The target is a GTP-binding protein from the Asgard group.

Target sequence: MSVFGTVKIVLLGDSATGKTTLKRSFMGLHLEEVYMSTLGVDLASHKHVDEDIEITFQIWDLGGQTEYKKLRKKQYVGSEGGLLVFDKSRPETFASLSNWLNEVNSSLKNRIPVYILGNKDDLMEEQQNMLLDTQARSFLNENKGRYEYLDLIDYYSTCALTGSNVNDAFLDLGRIIMRKKSDAMKI

Starting nanobody, numbered sequentially along the chain: QVQLVESGGGLVQAGGSLRLSCAASRRTSGIYAMAWFRQAPGKEREFVAKIRWRSGYTTYGDSVKGRFTISRDKGKNTVYLQMDSLKPEDTAVYYCAATTGIYVTRLEEDWDYWGQGTQVTVSS

Folding the sequences together gives this model.
Amino acid sequence: MSVFGTVKIVLLGDSATGKTTLKRSFMGLHLEEVYMSTLGVDLASHKHVDEDIEITFQIWDLGGQTEYKKLRKKQYVGSEGGLLVFDKSRPETFASLSNWLNEVNSSLKNRIPVYILGNKDDLMEEQQNMLLDTQARSFLNENKGRYEYLDLIDYYSTCALTGSNVNDAFLDLGRIIMRKKSDAMKI
Amino acid sequence: QVQLVESGGGLVQAGGSLRLSCAASRRTSGIYAMAWFRQAPGKEREFVAKIRWRSGYTTYGDSVKGRFTISRDKGKNTVYLQMDSLKPEDTAVYYCAATTGIYVTRLEEDWDYWGQGTQVTVSS
Repeated sequence: MSVFGTVKIVLLGDSATGKTTLKRSFMGLHLEEVYMSTLGVDLASHKHVDEDIEITFQIWDLGGQTEYKKLRKKQYVGSEGGLLVFDKSRPETFASLSNWLNEVNSSLKNRIPVYILGNKDDLMEEQQNMLLDTQARSFLNENKGRYEYLDLIDYYSTCALTGSNVNDAFLDLGRIIMRKKSDAMKI
Repeated sequence: QVQLVESGGGLVQAGGSLRLSCAASRRTSGIYAMAWFRQAPGKEREFVAKIRWRSGYTTYGDSVKGRFTISRDKGKNTVYLQMDSLKPEDTAVYYCAATTGIYVTRLEEDWDYWGQGTQVTVSS
């Protein structure tokens, strides 16, 4: 028996944290060597088939610059989950996480799951990677329950270029959203 | 109604190996996935590995990736955890878990059935 569903997710985070590359890696697309900032909104649709579940991901890759804030907030409405990305090699992108959570939370009317991704772990030495992972998990734990409309679920260390943890992050988010939809239908 | 019994724990020196087993009861029809979690003294329970029962697809926690291998034998209703290159920080009680739900992630609350746990101690 197969379960079918569509999930709308948003990619969040500062410019050049690798949101677009993570999306392309998940979709199995060729990864570009040149970094490009996302202009406005880039929507992709990707169907993932697992043995018992088929999920169509509608992925909203939102530009991170201030001038796109109004456009981003418009797209948060109706979002069913989020991936919040920081660049492990750039500490300021980690420092921005609270601002992103505040922006998303202020735009929602229904509670959604969010995963935090520490991207570009291939640029970090092993011990520095482990320390950043500890820092990110502490941030997640300290902020659980702080947001009326955000469920901070878990943290993944990712590398978009190698695909490390990319599929797991998208698929786990997708499964949580699908479970939530299944539970709502029982009410 | 699913009973999970772990075995294979013990004391081992750093750098060594252990193989854990978890046998599920014969009343386990409908198991979708099985997993290993661990809990060190004073810490929260941590995801170690999971395996989808039918496909054999595996997922690992970052702290054990490359060192641990989860596998299953469908004929024996048993899941295994091969632990290589053990470190003192791997010292914990290791728990077997199972679920019949298809929306499973690596979150502890997604798993319906739990074993009693087996102690693994890694000495330096």

All structures and effects on binding described here were computed, not measured.

Trial 1 put leucine in place of Tyr32 in the nanobody's CDR1 and asparagine in place of Tyr103 in its CDR3. The variant underperformed the starting design in silico by a wide margin. Tyr32 had rested against the target's Asp52, while Tyr103 had lain across target residues Ile53, Met178, Arg179 and Ser182, with a backbone hydrogen bond to Arg179. The variant had no reliable pose. A small, polar asparagine probably could not cover that largely greasy patch, though either substitution could have contributed.

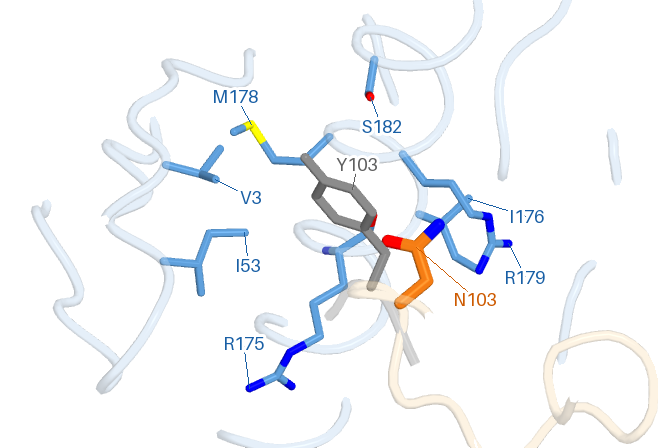
Asparagine in place of Tyr103, overlaid on the earlier pose near the target's Ile53, Met178 and Arg179, with the old side chain gray, the new one orange and target residues blue. Each close-up shows one of several predicted models, with close polar atoms joined by dashes; the text follows the consensus of the predictions, so the two can differ.

Trial 2 tried aspartate in place of Tyr32 and leucine in place of Tyr103. Predicted affinity decreased sharply, and again no pose could be trusted. Leucine is hydrophobic but lacks the reach and flat face of a ring. Aspartate, meanwhile, would have brought a negative charge toward the target's Asp52, so there were two plausible culprits.

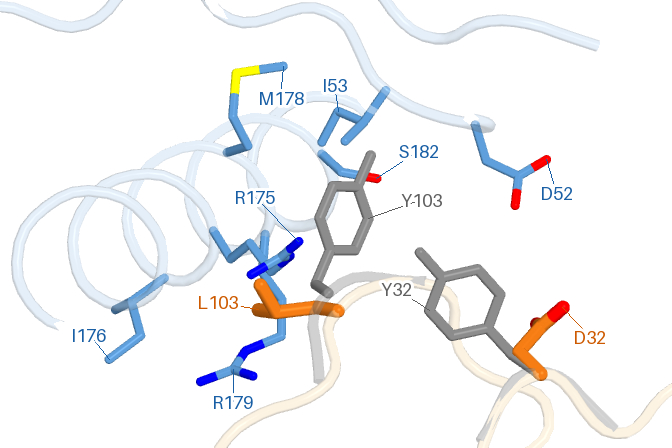
Leucine in place of Tyr103 and aspartate in place of Tyr32, overlaid on the earlier pose beside the target's Asp52, Ile53 and Met178.

Trial 3 introduced glutamate in place of Tyr57 in CDR2 and serine in place of Gly101 in CDR3. This pair outperformed the starting design in silico and became the incumbent. Tyr57 had only grazed the target's Asp168, and neither new residue made a lasting contact, so the contacts did not account for the gain.

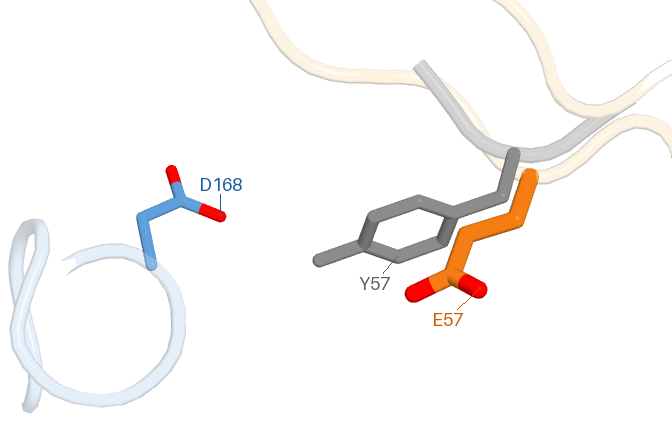
Glutamate in place of Tyr57, near the target's Asp168.

Trial 4 put serine in place of Thr99 in CDR3. Predicted affinity increased, and the substitution was kept. Neither residue had a steady contact with the target, but other positions shifted. The binder's Glu57 gained a salt bridge to the target's Arg175, its Arg52 gained one to Asp52, and its Thr59 hydrogen-bonded to Asp168, while its Lys50 lost a salt bridge to Asp172. Removing a methyl group may have let the loops settle differently.

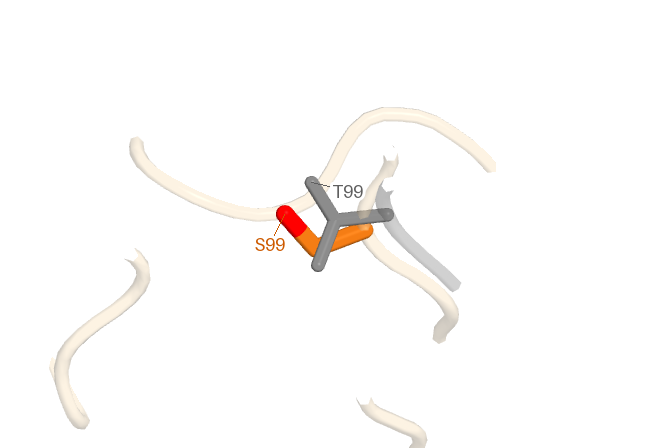
Serine in place of Thr99, with no target residue close enough to be drawn.

Trial 5 combined alanine in place of Arg54 in CDR2 with histidine in place of Arg106 in CDR3. The pair was predicted to destabilize the complex severely. Arg54 had formed salt bridges with the target's Glu51 and Asp52 and a hydrogen bond to the Glu51 backbone. Arg106 had paired with the target's Asp154 and leaned on Tyr156. Both replacements are shorter and largely uncharged, which may explain why no dependable pose emerged.

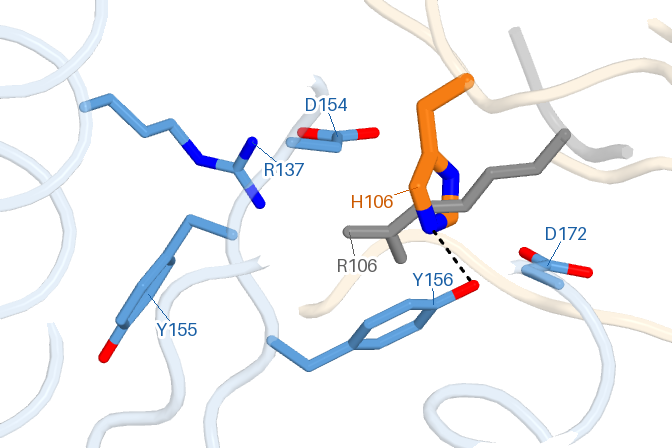
Histidine in place of Arg106, with the target's Arg137, Asp154, Tyr155 and Tyr156.

Trial 6 restored glycine in place of Ser101 and put phenylalanine in place of Tyr103. The result underperformed the incumbent in silico. Phenylalanine held on to the target's Arg175, Met178 and Arg179, backbone hydrogen bond included, but lost Ile53 and Ser182. Position 101 lost a faint contact with Arg179. The ring seemed to do much of tyrosine's job, although the cost of the missing hydroxyl could not be separated from that of the glycine.

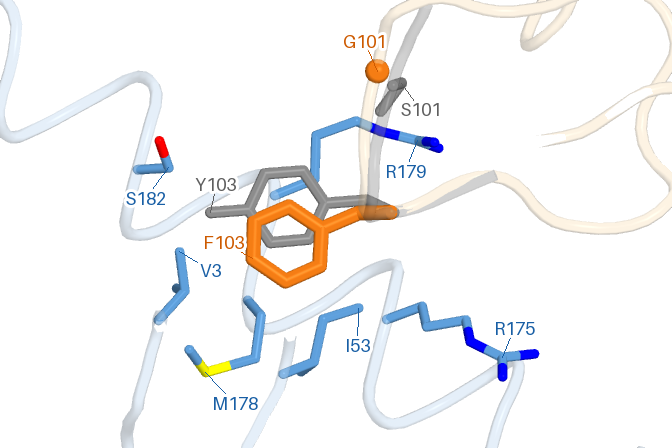
Phenylalanine in place of Tyr103 and glycine in place of Ser101, with the target's Ile53, Met178, Arg179 and Ser182.

Trial 7 placed serine in place of Arg52 in CDR2 and glutamine in place of Tyr103. Predicted affinity decreased steeply, and the model found no convincing pose. The binder's Arg52 had made salt bridges to the target's Asp50 and Asp52 and lain against Arg175, contacts probably beyond serine's reach. Glutamine was also another replacement for Tyr103 that lacked a ring.

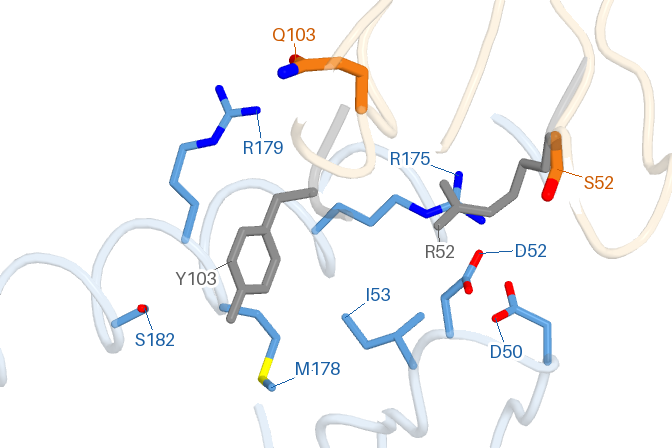
Glutamine in place of Tyr103 and serine in place of Arg52, overlaid on the earlier pose near the target's Asp50, Asp52, Arg175 and Met178.

Trial 8 used phenylalanine in place of Arg52 and serine in place of Thr59, both in CDR2. Together they were predicted to stabilize the complex, and the variant took over as incumbent. Phenylalanine gave up two salt bridges but still lay against the target's Arg175, now without a competing positive charge. Aromatic rings suit arginine's flat, charged end, so this may have been a good trade. Ser59 preserved the hydrogen bond to the target's Asp168, and the binder's Lys50 regained its salt bridge to Asp172, although Arg54 and Arg106 each lost one. Neither substitution was tested alone.

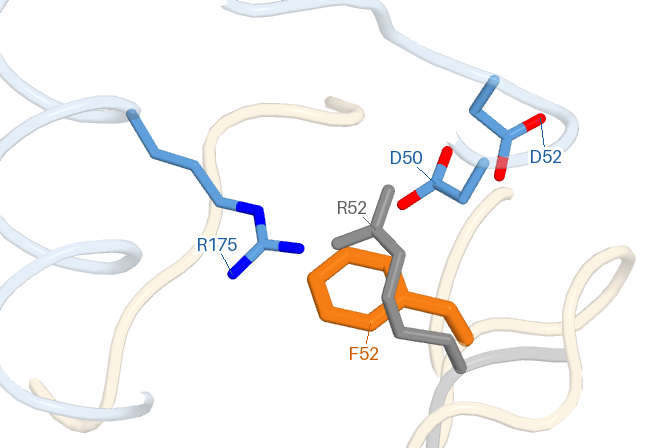
Phenylalanine in place of Arg52, beside the target's Asp50, Asp52 and Arg175.

Trial 9 put phenylalanine in place of Arg54. It underperformed heavily in silico. Arg54 had lain along the target's Glu51 and Asp52, with a hydrogen bond to the backbone of the first and a salt bridge to the second. A phenyl ring can make neither bond, and the variant had no credible pose. This lone substitution suggested that the acidic loop needed more from position 54 than bulk.

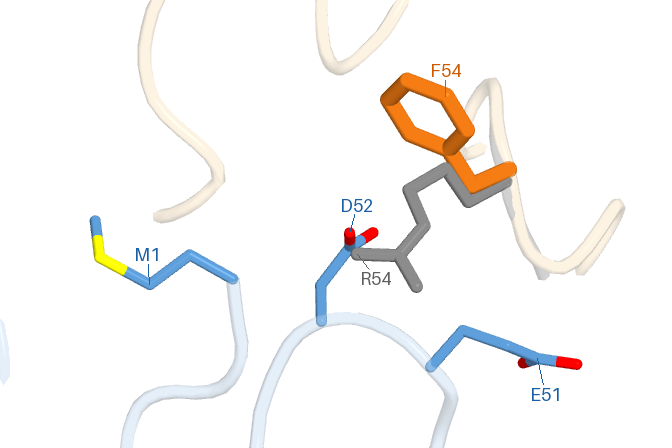
Phenylalanine in place of Arg54, overlaid on the earlier pose by the target's Met1, Glu51 and Asp52.

Trial 10 paired leucine in place of Arg54 with serine in place of Thr105 in CDR3. A large decrease in predicted affinity followed. Leucine only skimmed the target's Glu51 and Asp52, forming none of arginine's polar bonds. Thr105 had sat against Asp172 and Ile176 on a target helix, and serine, one methyl group smaller, hardly reached them. Both sites loosened, and either could have mattered.

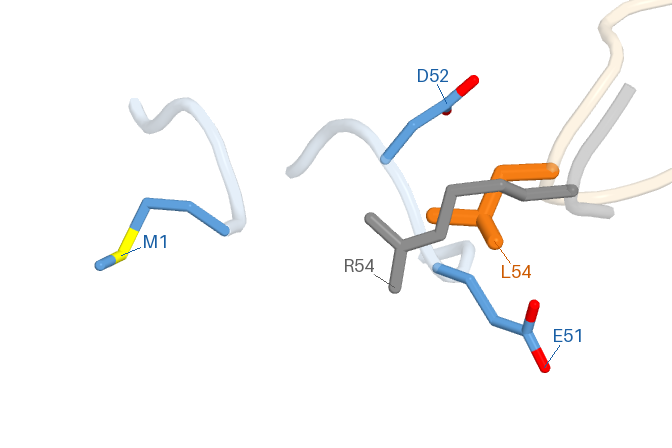
Leucine in place of Arg54, near the target's Met1, Glu51 and Asp52.

Trial 11 brought valine in place of Tyr103 and glutamine in place of Arg106. These were predicted to destabilize the complex greatly, leaving no reliable pose. In the incumbent, Arg106 lay against the target's Tyr156, hydrogen-bonded to Asn165 and formed a salt bridge with Asp168. Glutamine lacks the charge for that bridge, and valine was probably too short to span the surface under Tyr103.

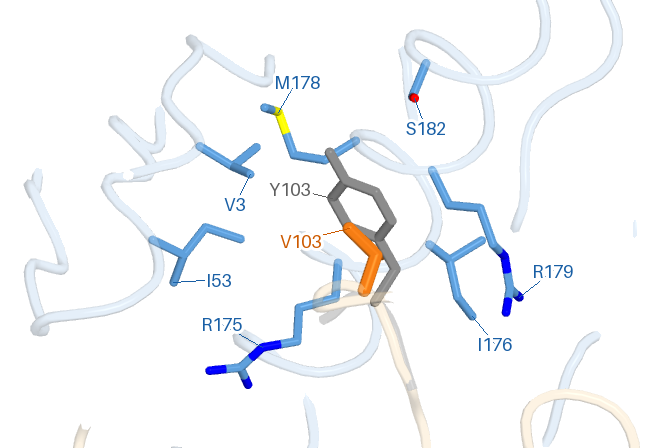
Valine in place of Tyr103, with the target's Ile53, Arg175, Met178 and Arg179.

Trial 12 put tryptophan in place of Tyr103. Predicted affinity was essentially unchanged, and tyrosine stayed. Tryptophan retained the contacts with the target's Ile53, Arg175, Met178 and Arg179, along with the backbone hydrogen bond. It picked up Val3 and let go of Ser182, while the binder's Ile102 lost its own contact with Val3. The site apparently accepted a larger aromatic without rewarding it.

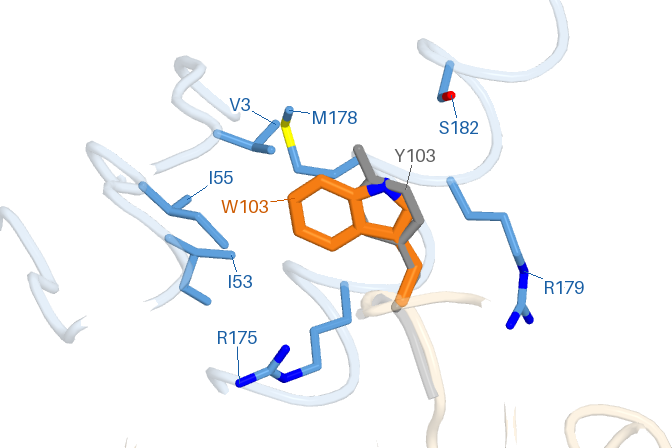
Tryptophan in place of Tyr103, among the target's Val3, Ile53, Arg175, Met178 and Arg179.

Trial 13 tested glutamate in place of Arg54 and asparagine in place of Ser55 in CDR2. In silico, the variant badly underperformed the incumbent. Glutamate kept only a glancing contact with the target's Glu51, as might be expected of a negative charge facing an acidic loop. Ser55 had fitted against the target's Asp50, which asparagine merely brushed. The binder's Glu57 also lost its salt bridge to Arg175.

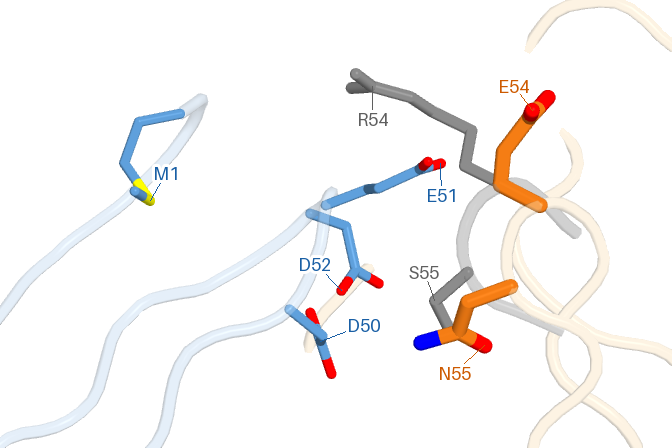
Glutamate in place of Arg54 and asparagine in place of Ser55, by the target's Asp50, Glu51 and Asp52.

Trial 14 introduced glutamine in place of Tyr32 and proline in place of Ile102 in CDR3. Predicted affinity increased, making this the new incumbent. Position 32 touched the target's Asp52 only lightly before and after. Ile102 had contacted the target's Val3, Asp52 and Ile53, whereas proline kept just Ile53. CDR2 rearranged too: the binder's Phe52 settled against Asp52, and Arg54 and Ser55 gained backbone hydrogen bonds to it, while Arg54 lost its salt bridge there and its bond to the Glu51 backbone. Proline may have stiffened CDR3 in a useful shape, but the gain could only be credited to the pair.

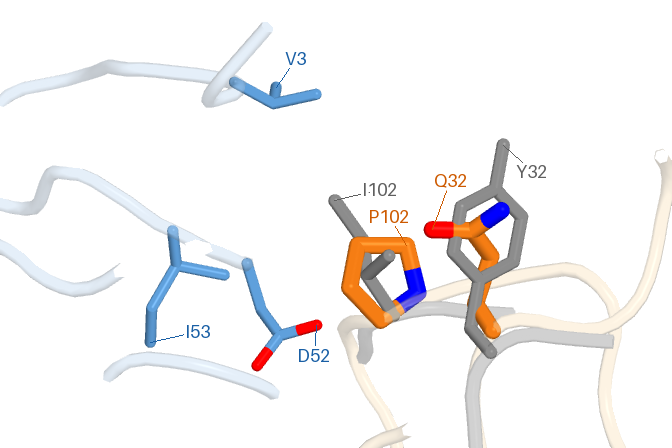
Proline in place of Ile102 and glutamine in place of Tyr32, with the target's Val3, Asp52 and Ile53.

Trial 15 put threonine in place of Asp110 in CDR3. The substitution was predicted to destabilize the complex. Threonine stayed against the target's Arg179 and preserved a backbone hydrogen bond, but it could not reproduce aspartate's salt bridge. The binder's Arg106 also lost its bridge to the target's Asp168. The negative charge at position 110 thus appeared to be useful.

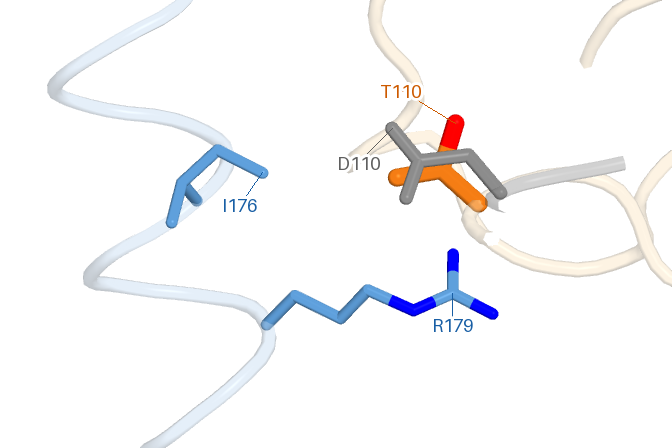
Threonine in place of Asp110, next to the target's Ile176 and Arg179.

Trial 16 made the same exchange two residues along, with threonine in place of Asp112. It performed on a par with the incumbent in silico and was not adopted. Asp112 had only brushed the target's Arg179, and threonine made no persistent contact. Unlike Asp110, this aspartate had no salt bridge to lose.

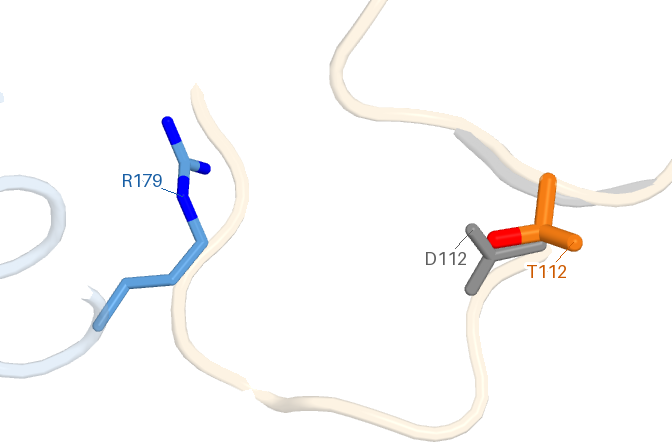
Threonine in place of Asp112, near the target's Arg179.

Trial 17 combined tyrosine in place of Phe52 with leucine in place of Val104 in CDR3. Predicted affinity decreased substantially. Tyrosine remained against the target's Arg175 and added a hydrogen bond to it, but lost contact with Asp52. Leucine, like valine, touched the target only marginally. Elsewhere, the binder's Arg54 lost its hold on Glu51 and Asp52, and Pro102 moved from Ile53 to Val3. One or both of the larger side chains may have nudged the binder away from the acidic loop.

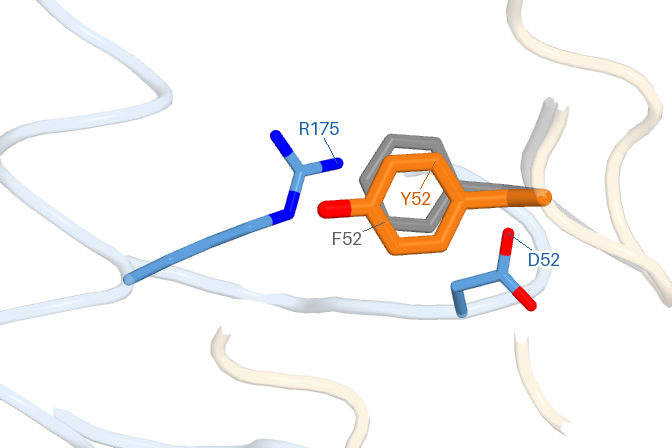
Tyrosine in place of Phe52, beside the target's Asp52 and Arg175.

The best design overall came from trial 14, and it far outperformed the starting nanobody in silico, with a confidently modelled interface. It carried forward Gln32, Phe52, Glu57, Ser59, Ser99, Ser101 and Pro102.

Final sequence: QVQLVESGGGLVQAGGSLRLSCAASRRTSGIQAMAWFRQAPGKEREFVAKIFWRSGETSYGDSVKGRFTISRDKGKNTVYLQMDSLKPEDTAVYYCAASTSPYVTRLEEDWDYWGQGTQVTVSS

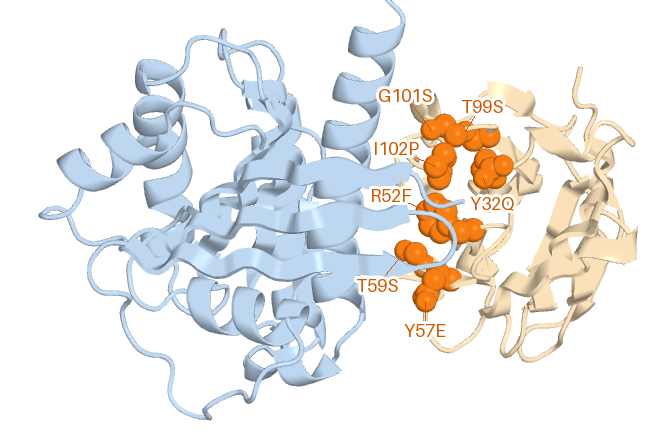
The whole final complex, with the target pale blue, the binder pale orange and side chains that differ from the start as orange spheres.

On this target, the predictions favored a large aromatic at binder position 103, tyrosine or tryptophan, covering the patch formed by the target's Val3, Ile53, Arg175, Met178 and Arg179. They also favored arginine at binder position 54, facing the target's Glu51 and Asp52. Every design that replaced it fared far worse, although the best design used it for packing and hydrogen bonds involving the backbone, without a salt bridge. A negative charge at binder position 110 was preferred opposite the target's Arg179.

Around those anchors, the favored design set Phe52 against the target's Arg175, Pro102 against Ile53 and a small Ser55 beside Asp50 and Asp52. Its Lys50 and Arg106 supplied positive charges for the target's Asp172 and Asp168, and Ser59 added a hydrogen bond to Asp168. Thr105 and Leu107 provided packing, while framework residues Asp62 and Lys65 hydrogen-bonded to the target's Asn165.

The predictions argued against hydrophobic or acidic residues at binder position 54 and against removing the charge at 110. Non-aromatic residues at 103, replacements for Arg106 and extra bulk at 52 and 104 also looked unfavorable, though these were only tested in pairs. Extra bonds were no guarantee of higher predicted affinity: one improved design gave up salt bridges, and another changed only a residue with no steady target contact.